The surface that the binder covers on this RNA polymerase sigma factor from Eubacteriales is mostly helical, with a few loops, and mixes aromatic and aliphatic side chains with charged and polar ones. A 64-residue minibinder meets it mainly through its first two helices. All structures and binding outcomes here are computed, and none has been tested at the bench.

Target sequence: MNNDILLELYKRQARIIFAYLIKCGCKTNDAEDIVQDSFVKAIEFMDGVDDDKICSWLFVVAMNNYKNRLKKKKIVTEISIYDDKFYRTIVSCNNVQQKVLQEEKKRYIEHCLNNLKEEYRMLLIFKYDLELSYKEISKLIGFSENVVKTYLYRARNKFKEIWRKEYNGKNR

Starting binder: MPEMLFEIYELVEKLLPEIDEELQDELMSGVFSFAYEFVSSGDPEGVFQEMKRRIEEIRRRGEQ

In silico complex, binder last:
């Protein structure tokens, strides 16, 4: 129960949550406010709660705060994946020569992500865009690594189903 | 009331390996919806009890 260790754990989880909110289209100031508010709430419940559970509590509170702000402002979530590594992993390193084709594939990837259940989309972003380990995701969402691996496998399969239907159907 | 959230997570984690993929999908979607509704609810105890009832219902269906 070292306060310095606990504070560093909170800072790391806060940075992960902040990064995810930015990927979902949240403005920098709003993401900072959400994370700070959630951190204050997590401190209120520190006594009697394991450090691992506090991290997942922080995540749930932060997601709730974000969704509530979306409702009040009537803002639509728009996922944006601009990391070249994520893009190359999904579409492979084919020698597609046209910049327009590259941008079209990017839009299809973002479209597929936005048509997934929120929990599937979240897991794919955590694993492949933010490059979190299974252990890091497990701590963040509050379920074992085995559950994370199983559910992430399903998220990948659901993504592939949408991709095949939409991309292959147009690519004649 | 974080302890109610964590009790639901423990119940779900225990049940997941005992049910088939379709019921696992239903259970996990339910947990996500529960967590969101629980935090924002004016009646978190009621939301918690309804989720426990739903988990038991899924458990019974998985035994068939």
């Amino acid at each position: 129960m070292n306060n310095d260790i606990l504070l560093e754990l909170y800072k790391r989880q806060a940075r992960i949550i902040f990064a995810y909110l930015i990927k979902c289209g949240c403005k920098t100031n709003d993401a900072e406010d959400i994370v700070q508010d959630s951190f204050v709430k997590a401190i209120e419940f520190m006594d009697g709660v394991d450090d691992d559970k506090i991290c997942s509590w922080l995540f749930v509170v932060a997601m709730n705060n974000y969704k509530n702000r979306l409702k009040k402002k009537k803002i639509v979530t728009e996922i944006s994946i601009y990391d070249d590594k994520f893009y190359r992993t999904i579409v492979s390193c084919n020698n597609v020569q046209q910049k327009v084709l590259q941008e079209e594939k990017k839009r299809y990837i973002e479209h597929c992500l936005n048509n997934l259940k929120e929990e599937y989309r979240m897991l794919l972003i955590f694993k492949y865009d933010l490059e979190l380990s299974y252990k890091e995701i497990s701590k963040l969402i509050g379920f074992s690594e085995n559950v994370v691996k199983t559910y992430l496998y399903r998220a990948r399969n659901k993504f592939k189903e949408i991709w095949r239907k939409e991309y292959n159907g147009k690519n004649r | 009331m974080p302890e109610m959230l964590f009790e639901i997570y423990e119940l779900v984690e225990k049940l997941l390996p005992e049910i088939d993929e379709e019921l696992q999908d239903e259970l996990m979607s339910g947990v996500f919806s529960f967590a969101y509704e629980f935090v924002s609810s004016g009646d978190p105890e009621g939301v918690f009890q309804e989720m426990k009832r739903r988990i038991e219902e899924i458990r019974r269906r998985g035994e068939q």

Each variant swaps binder residues in the incumbent, the best design so far, and is compared with it.

The predicted effect of Y36D on binding is positive. In the binder's second helix, Tyr36 rests against target Asn64 and Lys67 and hydrogen-bonds to Asn68 and Lys71. Aspartate gives these up, keeps a backbone hydrogen bond to Asn64 and adds another bond to it. A short acid may suit this lysine-rich patch, and the variant becomes the incumbent.

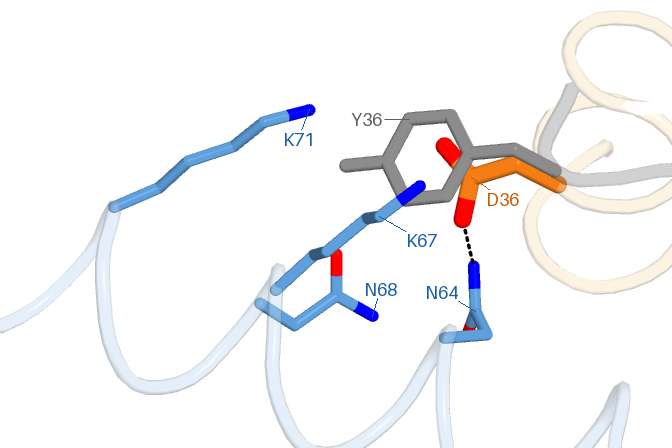
Y36D, with the old side chain gray, the new one orange, and target Asn64, Lys67, Asn68 and Lys71 blue. These views use one predicted model apiece and draw its polar contacts as dashes; the text goes by what most predictions agree on, which may be fewer bonds.

D25F leaves the binder's modeled hold on the target looser. Asp25, in the second helix, hydrogen-bonds to target Tyr120 and forms a salt bridge with Arg154. Phenylalanine merely leans on Tyr120, apparently a poor exchange, and binder Gln24 loses its backbone hydrogen bond to target Tyr151.

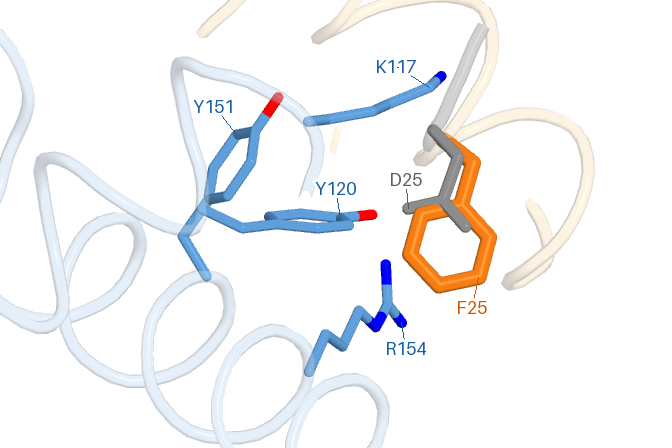
D25F beside target Tyr120, Tyr151 and Arg154.

If the binder undergoes F6Y, the complex is expected to form about as readily. The first-helix ring still touches target Lys53, now also hydrogen-bonding to its backbone and reaching Val49. Binder Ser40 loses its hydrogen bond to target Asn64, perhaps offsetting the gain. The incumbent stays.

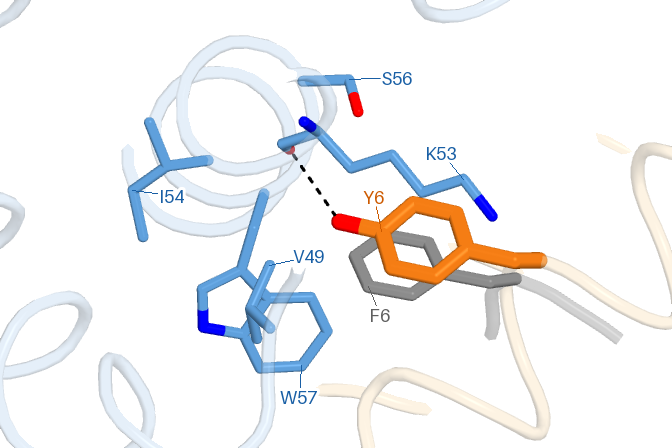
F6Y near target Val49, Lys53 and Trp57.

Predicted binding after E13A is about unchanged. Glu13, in the first helix, hydrogen-bonds to the side chain and backbone of target Ser144, whereas alanine only grazes Phe143. Those bonds seem to add little, as can happen when water offers similar partners. Glu13 is retained.

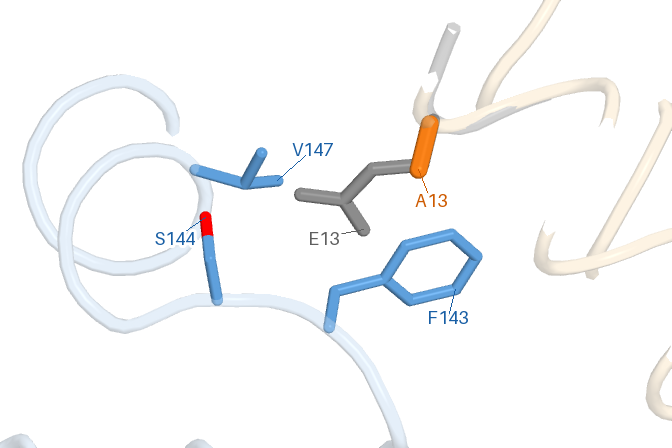
E13A beside target Phe143, Ser144 and Val147.

The computed effect of L5F is negative. Leu5, in the first helix, lies against target Trp57, and phenylalanine reaches Val60 too, but the bond from binder Ser40 to target Asn64 disappears. The larger ring may shift how the binder sits.

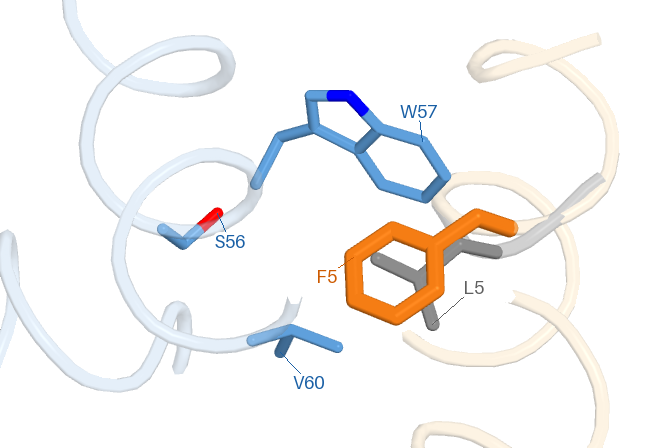
L5F with target Ser56, Trp57 and Val60.

Y9M loosens the predicted hold. Both side chains reach from the first helix to target loop residues Gly142 and Phe143. Farther off, binder Asp36 trades a hydrogen bond to target Asn64 for a salt bridge with Lys67 and nears the like-charged Glu118. These mixed changes do not clearly explain the loss.

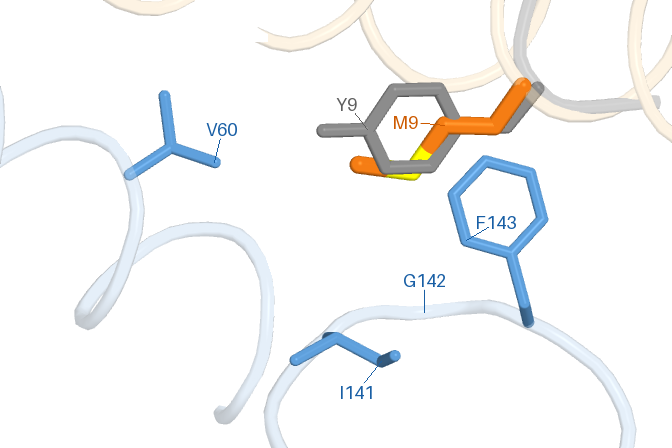
Y9M near target Ile141, Gly142 and Phe143.

With D25E, the complex is expected to form more readily. Aspartate's links to target Tyr120 and Arg154 give way to a salt bridge with Lys117. One extra methylene plausibly places the same negative charge better. Glu25 joins Asp36 in the incumbent.

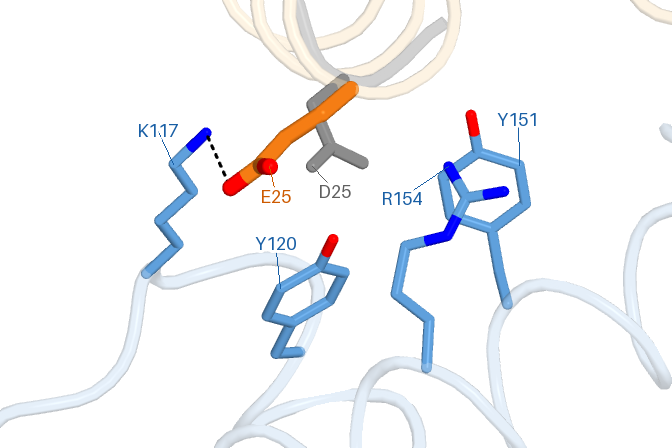
D25E among target Lys117, Tyr120 and Arg154.

Modeled binding after E25K is reduced. The salt bridge to target Lys117 vanishes, and lysine only brushes Tyr120, Tyr151 and Arg154, while binder Phe32 leaves target Met122. A positive charge is probably unwelcome near two basic residues.

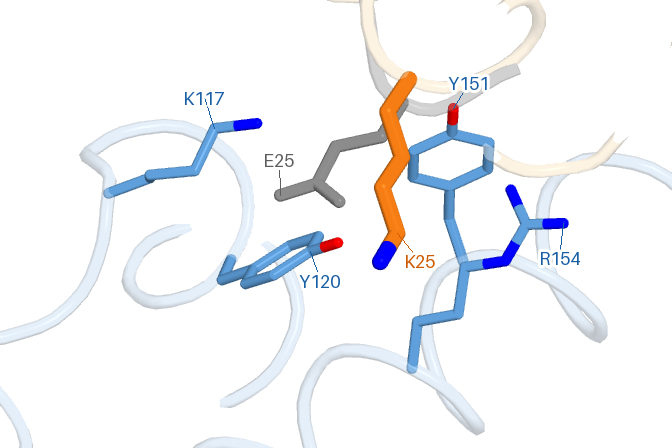
E25K with target Lys117, Tyr120, Tyr151 and Arg154.

The predicted effect of E21Q/Q24D/D36V is strongly negative. Along the second helix, Gln21 loses glutamate's salt bridge to target Arg154, though Asp24 forms one in place of glutamine's hydrogen bond. Val36 touches target Asn64 without aspartate's hydrogen bonds, and binder Glu25 loses its bridge to target Lys117. Polar contacts thin out overall, but no single swap can be blamed.

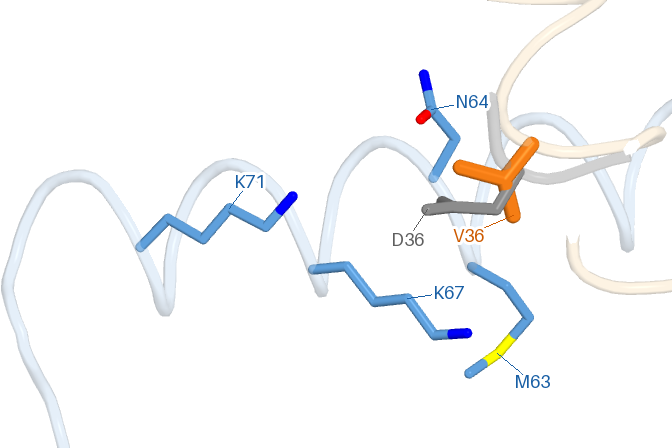
D36V near target Met63, Asn64 and Lys67.

E13F leaves the modeled hold much looser. The ring abandons the hydrogen bonds to target Ser144 and settles on Phe143 and Val147. Target Phe143 also loses binder Val12 and gains binder Phe32. Since alanine is tolerated here, bulk that rearranges the packing is a likelier cause than the missing bonds.

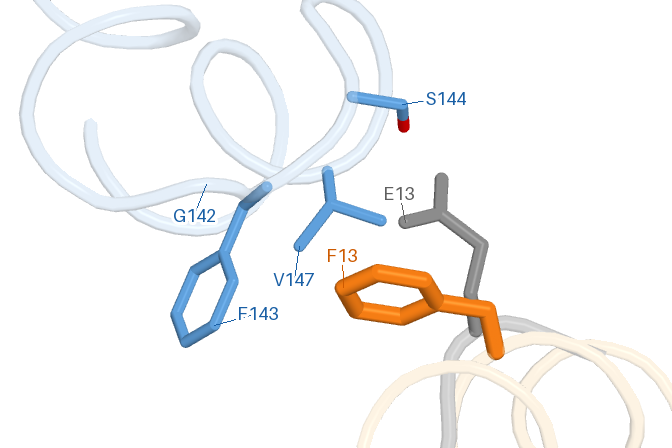
E13F beside target Phe143, Ser144 and Val147.

If the binder undergoes F32M/A35R/F48Y, the complex is predicted to form more readily. In the second helix, Met32 keeps phenylalanine's contacts with target Glu119 and Met122 and adds Glu118. Where Ala35 touches only target Val60, arginine also reaches Met63 and forms a salt bridge with Glu118, despite lying near the positive Lys67. Binder Asp36 now pairs with that lysine, giving up one hydrogen bond to target Asn64, and binder Ser29 loses its bond to target Lys117. Position 48, in the third helix, makes no lasting target contact before or after. The two salt bridges may explain the gain, though no swap is tested alone. All three enter the incumbent.

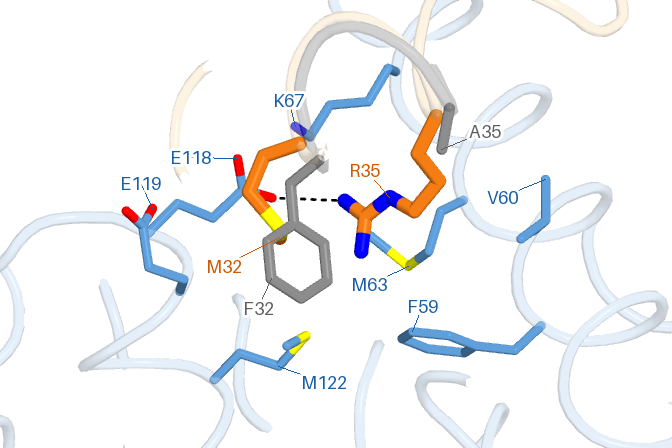
F32M/A35R among target Val60, Met63, Lys67, Glu118, Glu119 and Met122.

Computed binding after M28L is sharply reduced. From the second helix, Met28 spans target Glu119, Phe143 and Tyr151, while leucine keeps only Tyr151. Binder Gln24 loses its backbone bond to that tyrosine, and binder Arg35 leaves target Met63. Leucine is also hydrophobic, but seems to lack the reach of methionine's flexible, unbranched chain.

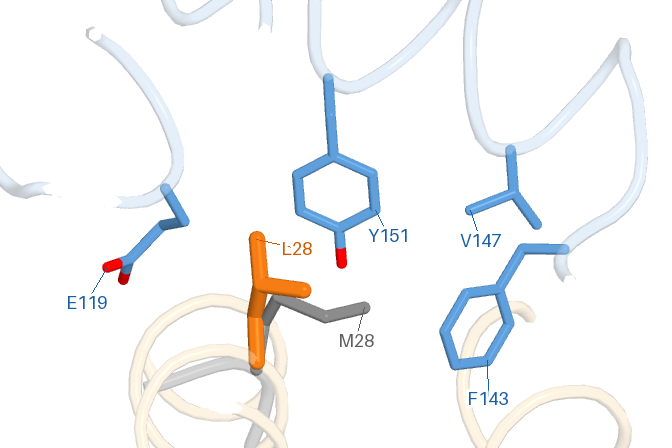
M28L with target Glu119, Phe143 and Tyr151.

The predicted effect of E25K on this newer incumbent is again negative. Here Glu25 both pairs with target Lys117 and hydrogen-bonds to Tyr120, and lysine scarcely meets either. Binder Ser29 and Met32 also lose contacts with target Glu119 and Met122, respectively. Charge reversal remains the likely cause.

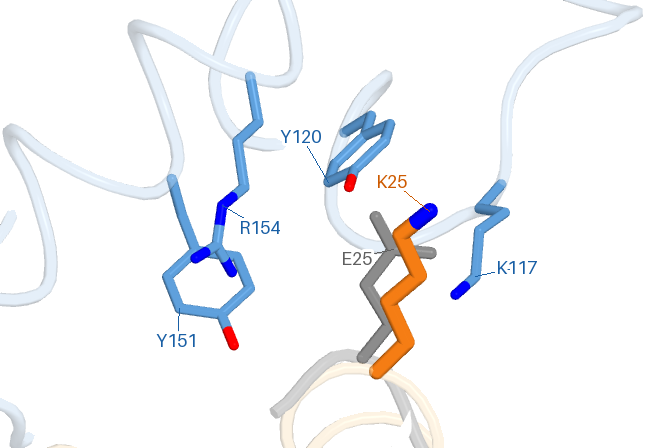
E25K beside target Lys117, Tyr120 and Tyr151.

V31L/R35F/D36S leaves the computed hold far looser. Leu31 touches target Phe143, as valine does. Phe35 lies against target Phe59 and Val60 but cannot pair with Glu118, and Ser36 cannot pair with target Lys67. Losing both salt bridges plausibly outweighs new contacts from binder Phe6 and Tyr9, although the swaps cannot be separated.

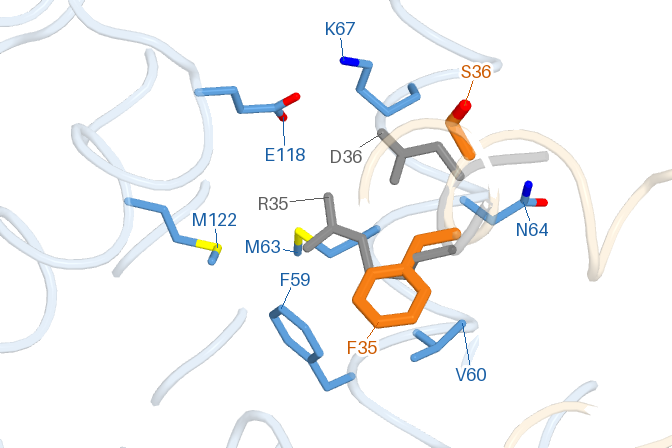
R35F/D36S among target Phe59, Val60, Asn64, Lys67 and Glu118.

With M32H, the complex is expected to form less readily. Histidine hydrogen-bonds to target Glu118 but loses methionine's contact with Met122, and binder Arg35 loses both target Met63 and its bridge to Glu118. The polar ring may compete with its neighbor for the same acid.

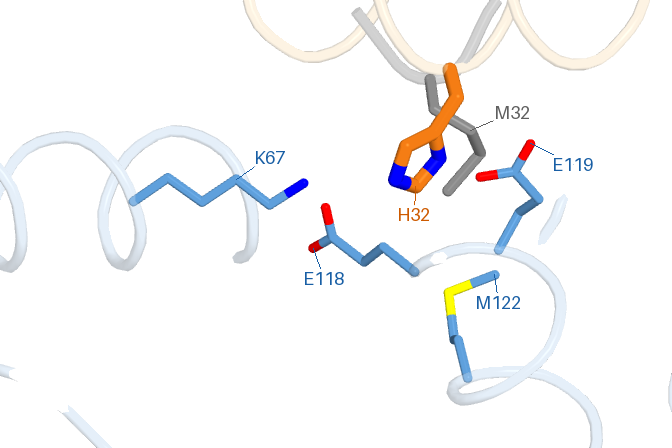
M32H near target Glu118, Glu119 and Met122.

Predicted binding after M28I/D36W/S40T is greatly reduced. Ile28 misses target Phe143, as leucine does. Trp36 spreads over target Met63, Asn64 and Lys67 without aspartate's salt bridge, and Thr40, in a binder loop, drops serine's hydrogen bonds to target Asn64 and Asn68. Any of these could contribute, and a new bridge from binder Glu25 to target Arg154 does not compensate.

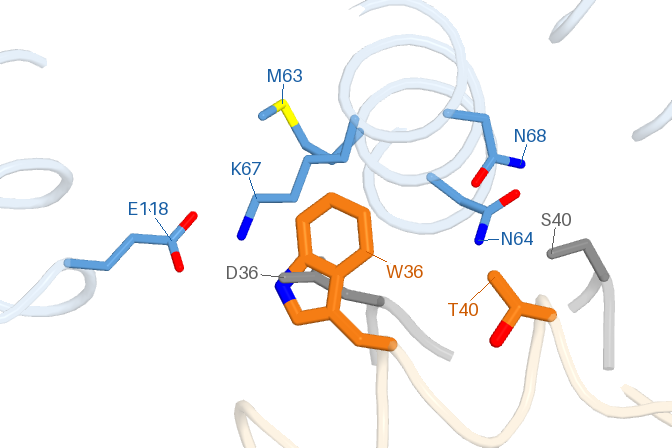
D36W/S40T beside target Met63, Asn64, Lys67 and Asn68.

The modeled effect of F6Q/L16M/M32H is strongly negative. Gln6 keeps target Lys53 but loses the ring's contacts with Ser56 and Trp57. Binder position 16, also in the first helix, moves from target Val147 to Tyr151. His32 hydrogen-bonds to target Lys67 but leaves Glu119 and Met122. Because M32H alone costs less, the first-helix swaps probably add to the damage.

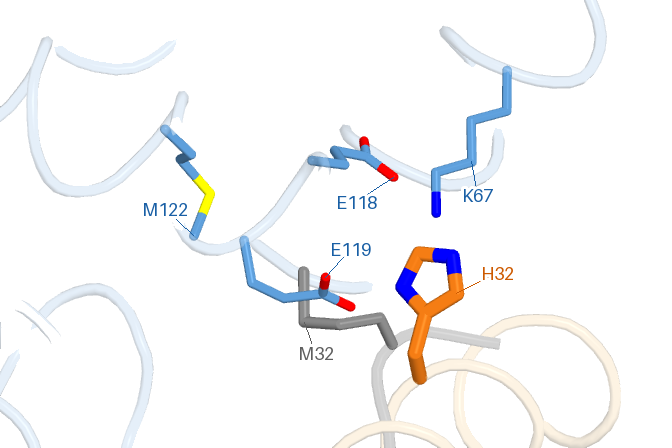
M32H with target Lys67, Glu118, Glu119 and Met122.

E25Y leaves the predicted hold looser. Tyrosine rests against target Lys117 and Tyr120 but makes neither glutamate's salt bridge nor its hydrogen bond. As with phenylalanine, ring contact seems no substitute for an acid.

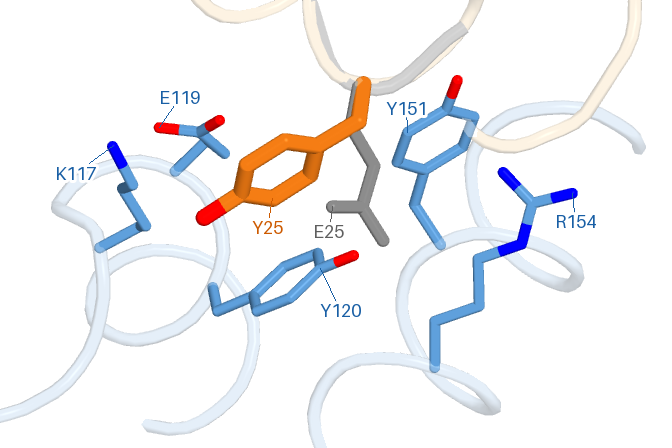
E25Y near target Lys117, Tyr120 and Arg154.

The best design overall carries D25E/F32M/A35R/Y36D/F48Y. It is predicted to bind far better than the start, with a confidently modeled interface.

Final binder: MPEMLFEIYELVEKLLPEIDEELQEELMSGVMSFRDEFVSSGDPEGVYQEMKRRIEEIRRRGEQ

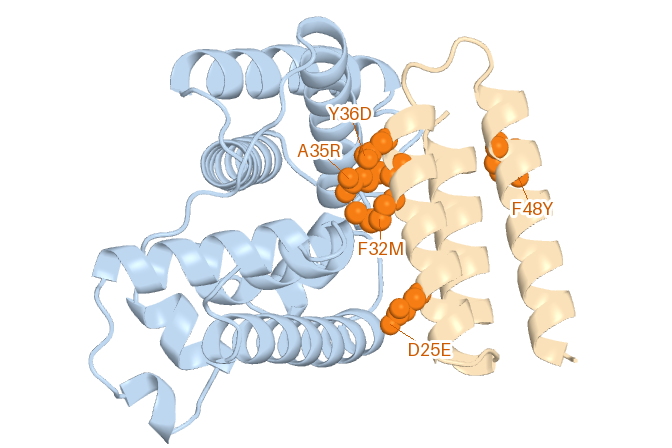
The final complex, with the target pale blue, the binder pale orange and side chains that differ from the start as orange spheres.

The predictions favor a binder whose second helix matches the target's charges. Binder position 25 does best with glutamate, facing target Lys117 and Tyr120, and worse with lysine or an aromatic ring. Binder Asp36 suits target Asn64 and Lys67, while binder Arg35, supported only by combined swaps, pairs with target Glu118. Between these charges, flexible nonpolar chains are favored: Met28 against target Phe143 and Tyr151, and Met32 against target Met122. Branched replacements at 28 and histidine at 32 are best avoided.

On the first helix, the models favor keeping Leu5 against target Trp57, an aromatic ring at 6, and Tyr9 over target Gly142 and Phe143. Position 13 accepts glutamate or alanine, but phenylalanine, there or at 5, is expected to weaken binding.